# Molecular recognition of TfoX by a minibinder

The target was the bacterial competence protein TfoX.

Target sequence: MDQLDRLEQVRCRAMFGGYGLYRGANFFGIISRGRLYFKTDAKSRLNYTGLGMKPFRPTRKLTLKSYYQVPVEILEDADRLTQWARQAVACSKAQGKKA

Starting binder sequence: SNNDEEAYLIGLILLLLSEKGMAEKLKENKEQLEAVMKIVEKIRKKAKSDKDLKKRFKKLVKKFKKNNDVEISDKEIDKMAEKLPELEKILKKQ

Backbone model:
Amino acid sequence: MDQLDRLEQVRCRAMFGGYGLYRGANFFGIISRGRLYFKTDAKSRLNYTGLGMKPFRPTRKLTLKSYYQVPVEILEDADRLTQWARQAVACSKAQGKKA
Amino acid sequence: SNNDEEAYLIGLILLLLSEKGMAEKLKENKEQLEAVMKIVEKIRKKAKSDKDLKKRFKKLVKKFKKNNDVEISDKEIDKMAEKLPELEKILKKQ
């Protein structure tokens, strides 16, 4: 959470199994079992897979392929973390328009 | 947005159907319990029987899978749907 200070209006809500991350009405991230996952689309996902990151798997038989683990290199770089978080929020906004 | 939160809550329901003891832990978080129960009640309200409830849940999961890039096998969806009436009973108990 402290590394996201530059992205204004981020709220964290406790959820069973972890935490959900919101910016305004946009749910864009998950904290689960000590890992941070960000929402992706087909384009942004390549940045995660290119660094060897894996999708969020809440169970061994279930994979949420739109959420990928944020690598440690990004977590340790506040500017890059903010950039990746903004992209995750944008991915969340785009999906919300499909109503 | 609301679609992403609903998708997360459907994922949580699938977790509850997959892991023993998780339903009891959910009861400790009243806000999440209420959100999960709302989704289950929505399906139940339209269902004519437990069999129909399972059928409707499978359709919901398949739509969720398609719309949210979810990997889960049809066999696993069937297994989870079979457990839904039991989960419903567990969640309604005080």

All structures and outcomes here came from comparing computed predictions, and none was measured.

## Helix 4 and the amino-terminal region

The first variant carried N68→T in binder helix 4. The starting design had no reliable pose, so N68 had no assignable partners. The change appeared to impair predicted binding and was dropped. The variant also lacked a dependable pose, leaving no contacts to explain the result.

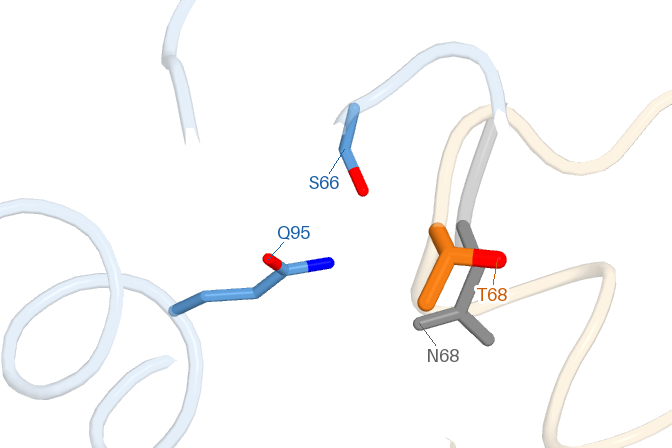
N68→T is shown with the old side chain in gray, the new one in orange, and target S66 and Q95 in blue. Only one of the repeated predictions is pictured each time, with dashes for its possible hydrogen bonds; the description keeps to bonds found in a majority of the models.

The next variant, D4→N/G21→K, altered helix 1 and a loop, again at positions without known partners. With these changes in place, the binder was predicted to outbind the starting design by a wide margin, and it became the working design. A defined pose emerged, in which N4 lay against target Y22 and K21 made no lasting contact. Both changes made the binder's net charge more positive, but neither was tried alone, so neither could be given the credit.

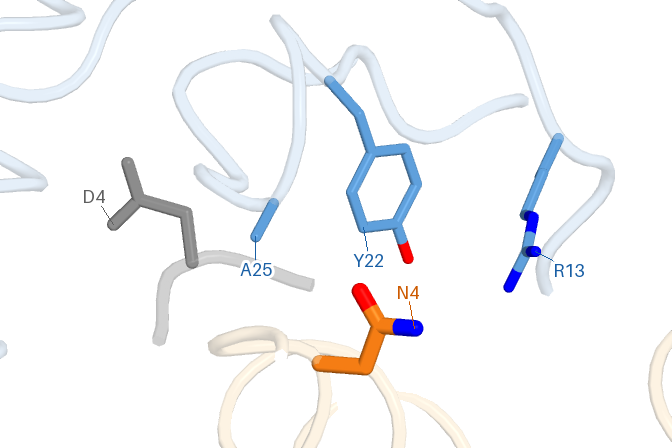
D4→N is shown near target R13, Y22 and A25, with the old binder laid onto the new pose.

## Around target F16

L15→V shortened a helix 1 side chain that rested on target F16. The variant was expected to bind far less avidly than the working design. V15 touched target F16, P58 and T59, but the pose moved, and binder E6 lost its salt bridge to target K39 and its hydrogen bonds to target Y67 and Q95. Leucine's longer reach may have held the helix where E6 could make those bonds.

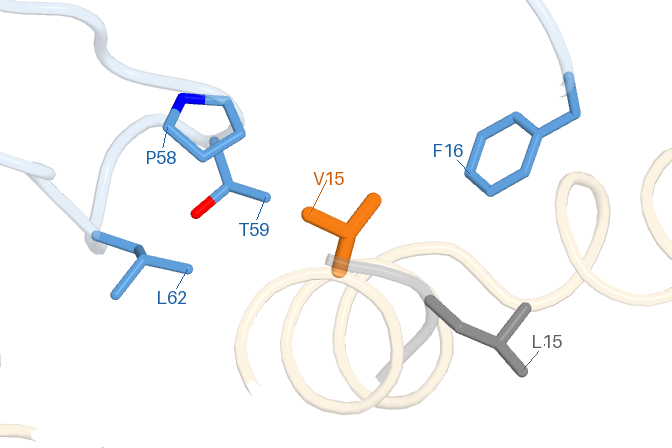
L15→V is shown near target F16, P58, T59 and L62, with the old binder laid onto the new pose.

N4→E/Q32→W replaced the asparagine beside target Y22 and a helix 3 glutamine that contacted target A14, M15 and F16, with a hydrogen bond to the A14 backbone. Against the working design, the variant roughly tied on predicted affinity and was not retained. E4 only grazed target Y22 and A25, while W32 kept just the F16 contact. Gains elsewhere, including a hydrogen bond from binder N3 to the backbone of target S92, may have offset the losses.

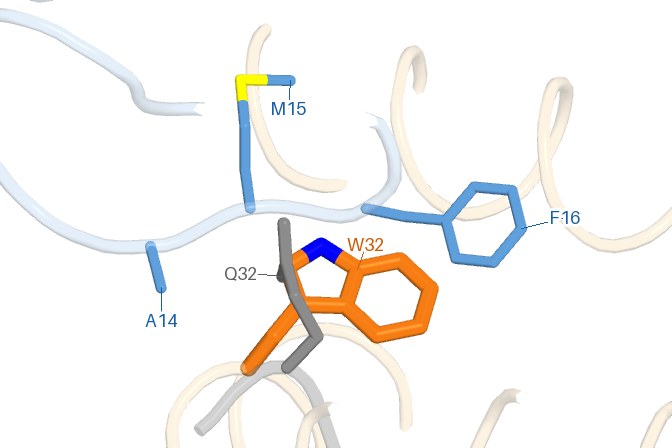
Q32→W is shown beside target A14, M15 and F16.

Q32→I/E76→D changed the same glutamine along with a helix 5 glutamate that formed a salt bridge with target K61. As modeled, the pair severely impaired binding, and the binder could no longer be placed reliably. Isoleucine branches close to the backbone and might have fitted poorly, or the shorter aspartate might have fallen short of the lysine. The two effects could not be separated.

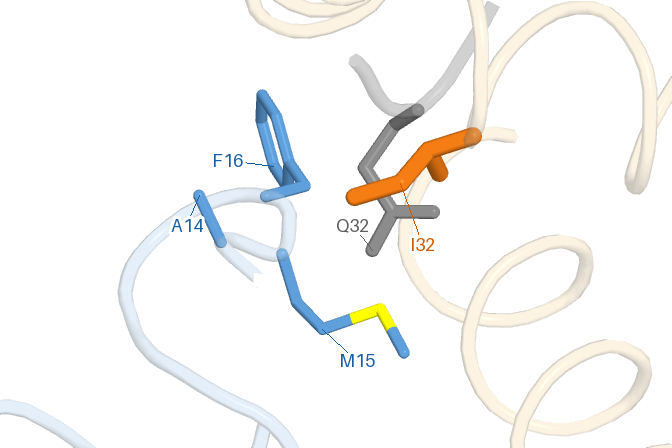
Q32→I is shown beside target A14, M15 and F16.

## Helix 1 and the loop after helix 4

E6→D/I10→D altered two neighbors on one face of helix 1. E6 had bonded to target K39, Y67 and Q95, and I10 had nestled among target M15, F27 and L64. With both aspartates in place, the binder was predicted to fall far short of the working design. No trustworthy pose remained. Burying a carboxylate among nonpolar groups is costly, and a shorter acid at position 6 might have missed its partners, so either change could have been responsible.

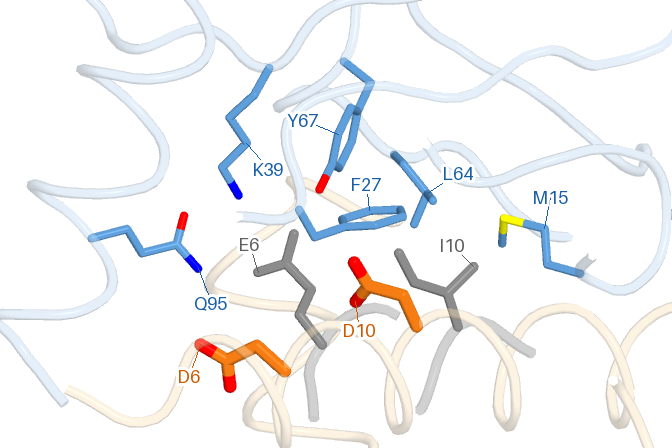
E6→D/I10→D is shown near target M15, F27, K39, L64, Y67 and Q95, with the variant laid onto the earlier design's pose.

D69→L replaced a loop aspartate that formed a salt bridge with target R45 and met target K65 through both packing and a backbone hydrogen bond. The variant was expected to bind much less avidly than the working design. Of these contacts, L69 kept only the backbone bond. The binder shifted, and E6 lost its three polar partners, suggesting that the charge pair with target R45 helped to orient the whole binder.

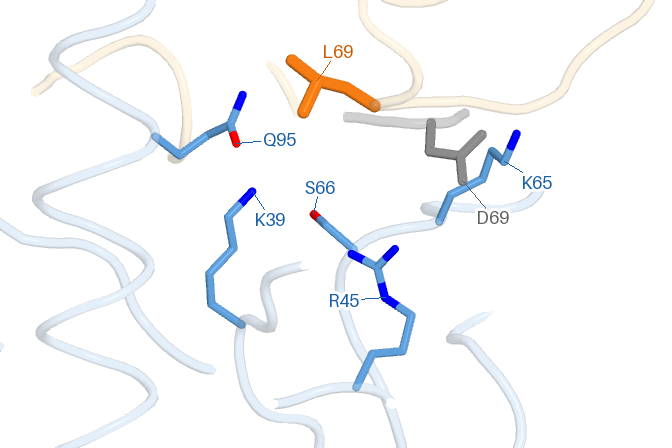
D69→L is shown with target K39, R45, K65, S66 and Q95.

N2→S changed a residue at the start of helix 1 that only brushed target A25. Against the working design, the variant was about even on computed affinity and was not carried forward. S2 had no persistent partner, although binder N3 gained a hydrogen bond to the backbone of target S92. Position 2 probably contributed little to recognition.

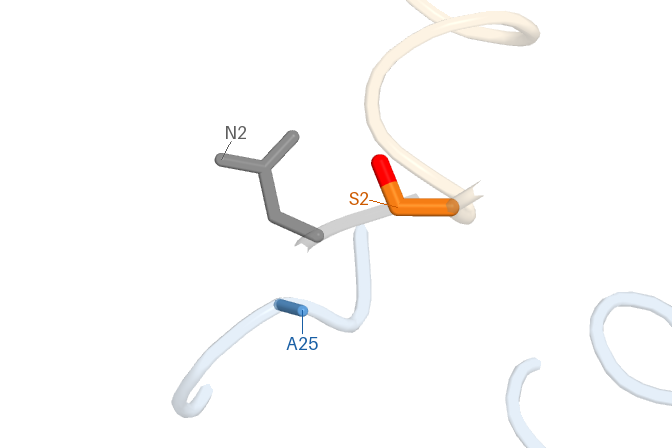
N2→S is shown near target A25.

E71→L removed another loop acid, which lay against target T63 and K65, forming a backbone hydrogen bond with the former and a salt bridge with the latter. In the model, the change greatly weakened binding. L71 preserved the packing and the backbone bond but could not form the salt bridge. The pose moved and binder E6 again lost its polar bonds. As at position 69, backbone pairing seemed insufficient without the complementary charge.

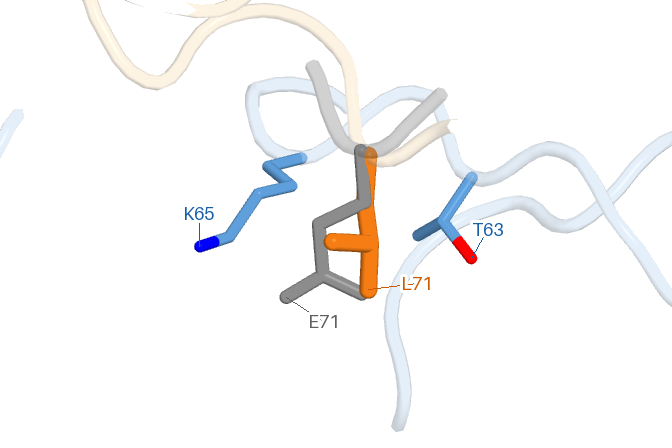
E71→L is shown beside target T63 and K65.

## The target's aromatic side chains

E6→F/L14→E exchanged the glutamate bonded to target K39, Y67 and Q95 for an aromatic residue, and a leucine resting on target P58 for an acid. With both in place, the binder was predicted to underperform the working design. F6 lay against target F27 and Y67, and E14 against target F16 and T59, while binder I10 lost touch with target F27. The new packing apparently did not repay what was lost, though this variant alone could not divide the cost between the changes.

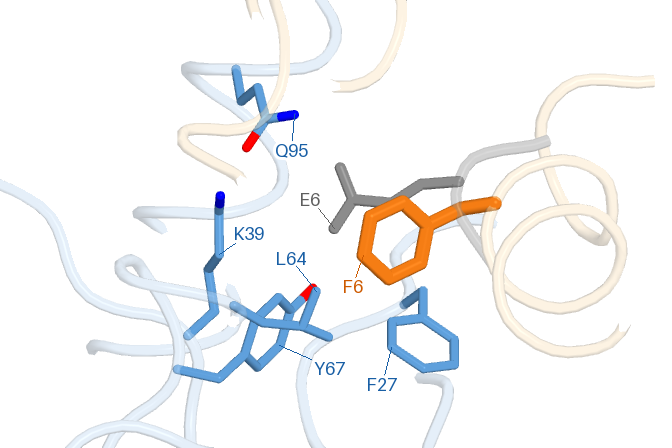
E6→F is shown among target F27, K39, L64, Y67 and Q95.

L26→F enlarged a helix 2 residue that made only glancing contact with target F16. The variant was expected to bind far less avidly than the working design. F26 did press against target F16, but the binder was displaced and its E6 parted from target K39, Y67 and Q95. The larger ring may have acted as a wedge, gaining a local contact at the expense of the overall fit.

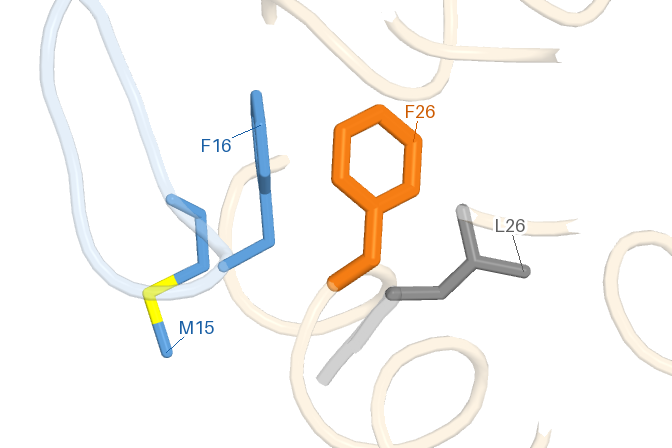
L26→F is shown near target M15 and F16, with the old binder laid onto the new pose.

Q32→H was a single change to the glutamine that contacted target A14, M15 and F16. Against the working design, the variant roughly tied on modeled affinity, and glutamine stayed. H32 touched only target F16, and binder N68 lost a hydrogen bond to target S66. Together with the tryptophan variant, this suggested that the glutamine's bond to the target backbone was dispensable, at least when a flat ring maintained the contact with F16.

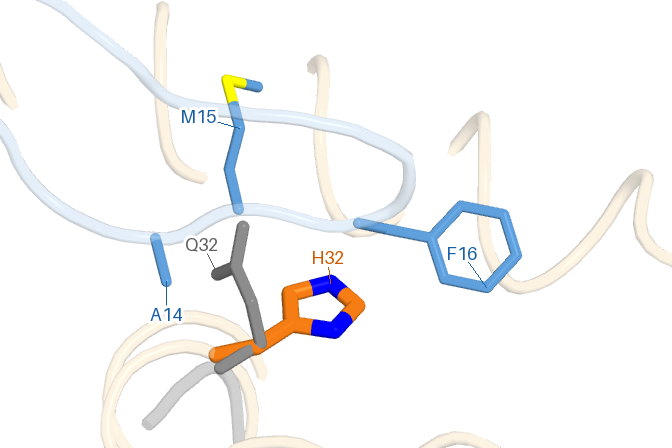
Q32→H is shown beside target A14, M15 and F16.

A7→V/E76→R enlarged a helix 1 alanine that sat against target Y22 and F27, and reversed the charge facing target K61. The modeled pair appeared to impair binding. V7 kept both aromatic partners and R76 still touched target K61, but the salt bridge was gone, and binder I10 lost contact with target M15 and F27. Valine might have propped the helix away from the surface, arginine might have repelled the lysine, or both.

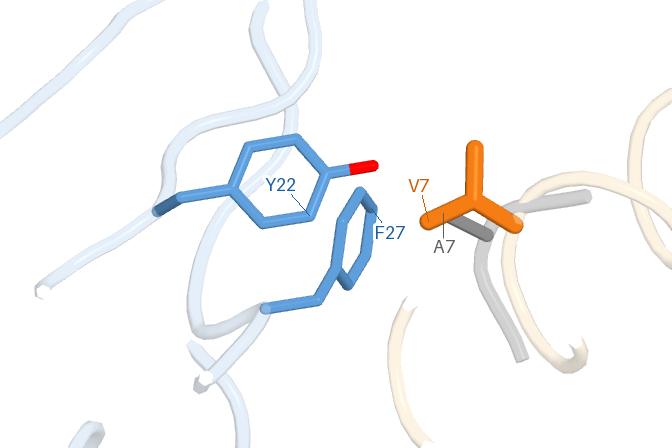
A7→V is shown beside target Y22 and F27.

L14→E was then made alone, replacing the leucine on target P58. With this acid in place, the binder was predicted to bind less well than the working design. E14 contacted target F16 instead, while binder A7, I10 and L15 lost their contacts with target Y22, M15 and F16, respectively. A charge on this nonpolar face probably loosened packing along the helix, and could have accounted for some or all of the earlier loss with E6→F/L14→E.

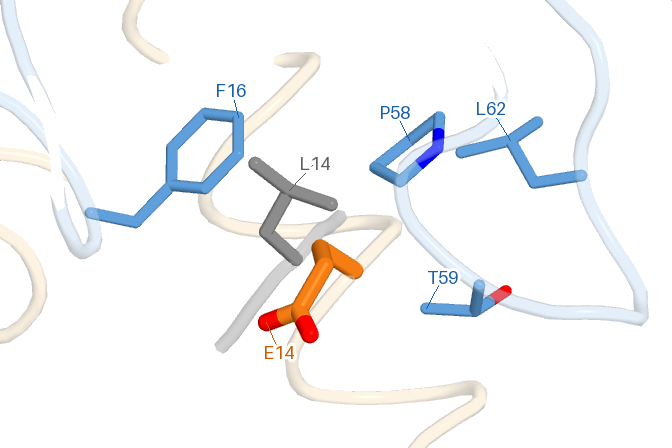
L14→E is shown with target F16, P58, T59 and L62.

## Around target K39 and the K61–S66 loop

E6→R/I10→V reversed the charge paired with target K39 and trimmed the side chain seated among target M15, F27 and L64. The variant was expected to bind much less avidly than the working design. Neither new residue held a stable contact, and in the altered pose binder A7 left target Y22 and F27. Repulsion between R6 and target K39 was a plausible cause, although the smaller valine could also have contributed.

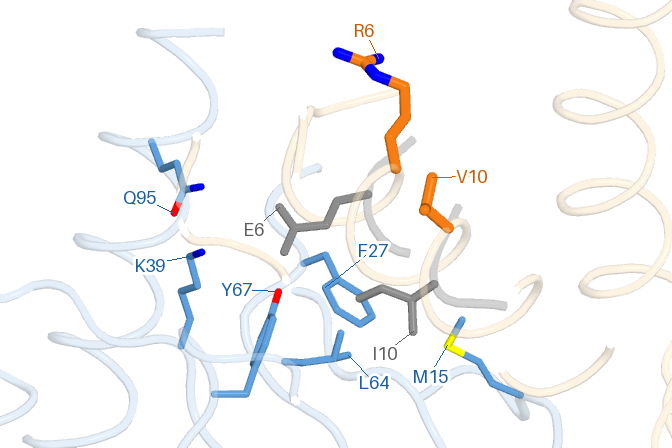
E6→R/I10→V is shown with target M15, F27, K39, L64, Y67 and Q95.

N68→Y replaced a helix 4 asparagine that, in the working design, hydrogen-bonded to target K39, S66 and Q95. The variant won on predicted affinity and became the new working design. Y68 retained a backbone hydrogen bond to target S66 and lay against target Q95 and A99. Binder E6 lost its bond to target Q95 but gained packing with target F27 and Y67, and binder L14 reached target L62.

The broad ring probably supplied surface contact worth more than the lost hydrogen bonds, which must compete with water. The small threonine tried earlier offered no such surface, though it was tested in a design without a settled pose.

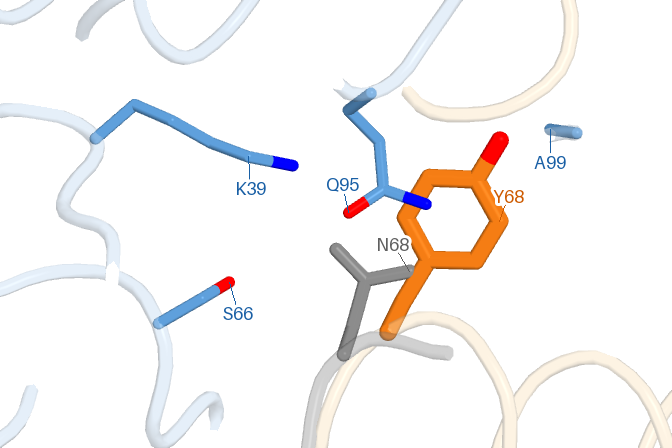
N68→Y is shown with target K39, S66, Q95 and A99.

N67→P/I72→Y changed a helix 4 residue whose backbone bonded to target Q95 and a loop isoleucine that rested on target L62. As modeled, the pair greatly impaired binding relative to the new working design, and no credible pose was found. Proline lacks a backbone amide hydrogen and might have distorted the helix, while tyrosine might have crowded target L62. Neither explanation was tested separately.

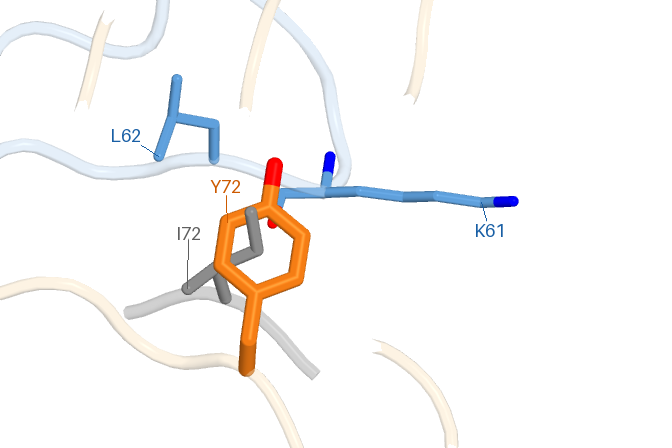
I72→Y is shown beside target K61 and L62.

## The interface as a whole

The best design was D4→N/G21→K/N68→Y. It had a confidently modeled interface and was predicted to bind far better than the starting design.

Final binder sequence: SNNNEEAYLIGLILLLLSEKKMAEKLKENKEQLEAVMKIVEKIRKKAKSDKDLKKRFKKLVKKFKKNYDVEISDKEIDKMAEKLPELEKILKKQ

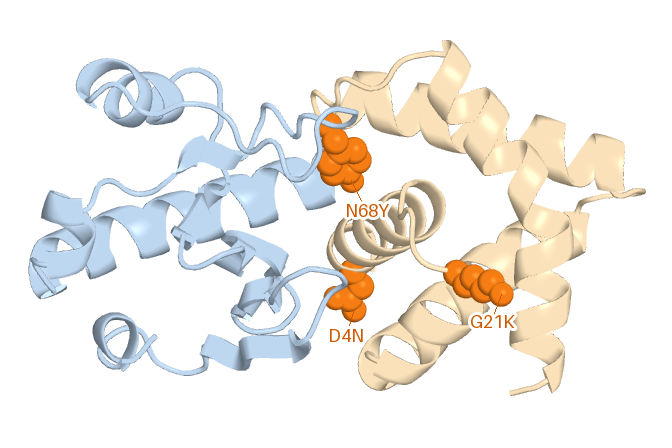
The whole final complex is shown with the target in pale blue, the binder in pale orange, and the side chains that differ from the start as orange spheres.

The predictions favored a largely nonpolar face on binder helix 1. Small A7 met target F27, I10 sat among target M15, F27 and L64, and I13, L14 and L17 gathered around target L62. Binder L15, K25, N29, Q32 and V36 surrounded target F16. Beside this core, the favored design placed acids opposite basic residues: binder E6, D69, E71 and E76 paired with target K39, R45, K65 and K61, respectively. Single changes supported the need for an acid at positions 69 and 71, whose backbones also paired with the target loop, whereas the evidence at 6 and 76 came from double changes.

The predictions also preferred tyrosine at binder position 68, and N4 together with K21, although neither of that pair held a steady contact in the final complex. They tolerated serine at 2 and histidine at 32. They disfavored an acid at 14, a shorter side chain at 15, a bulky ring at 26 and leucine in place of either loop acid. Overall, they favored side chains that added packing while preserving the pose and its salt bridges.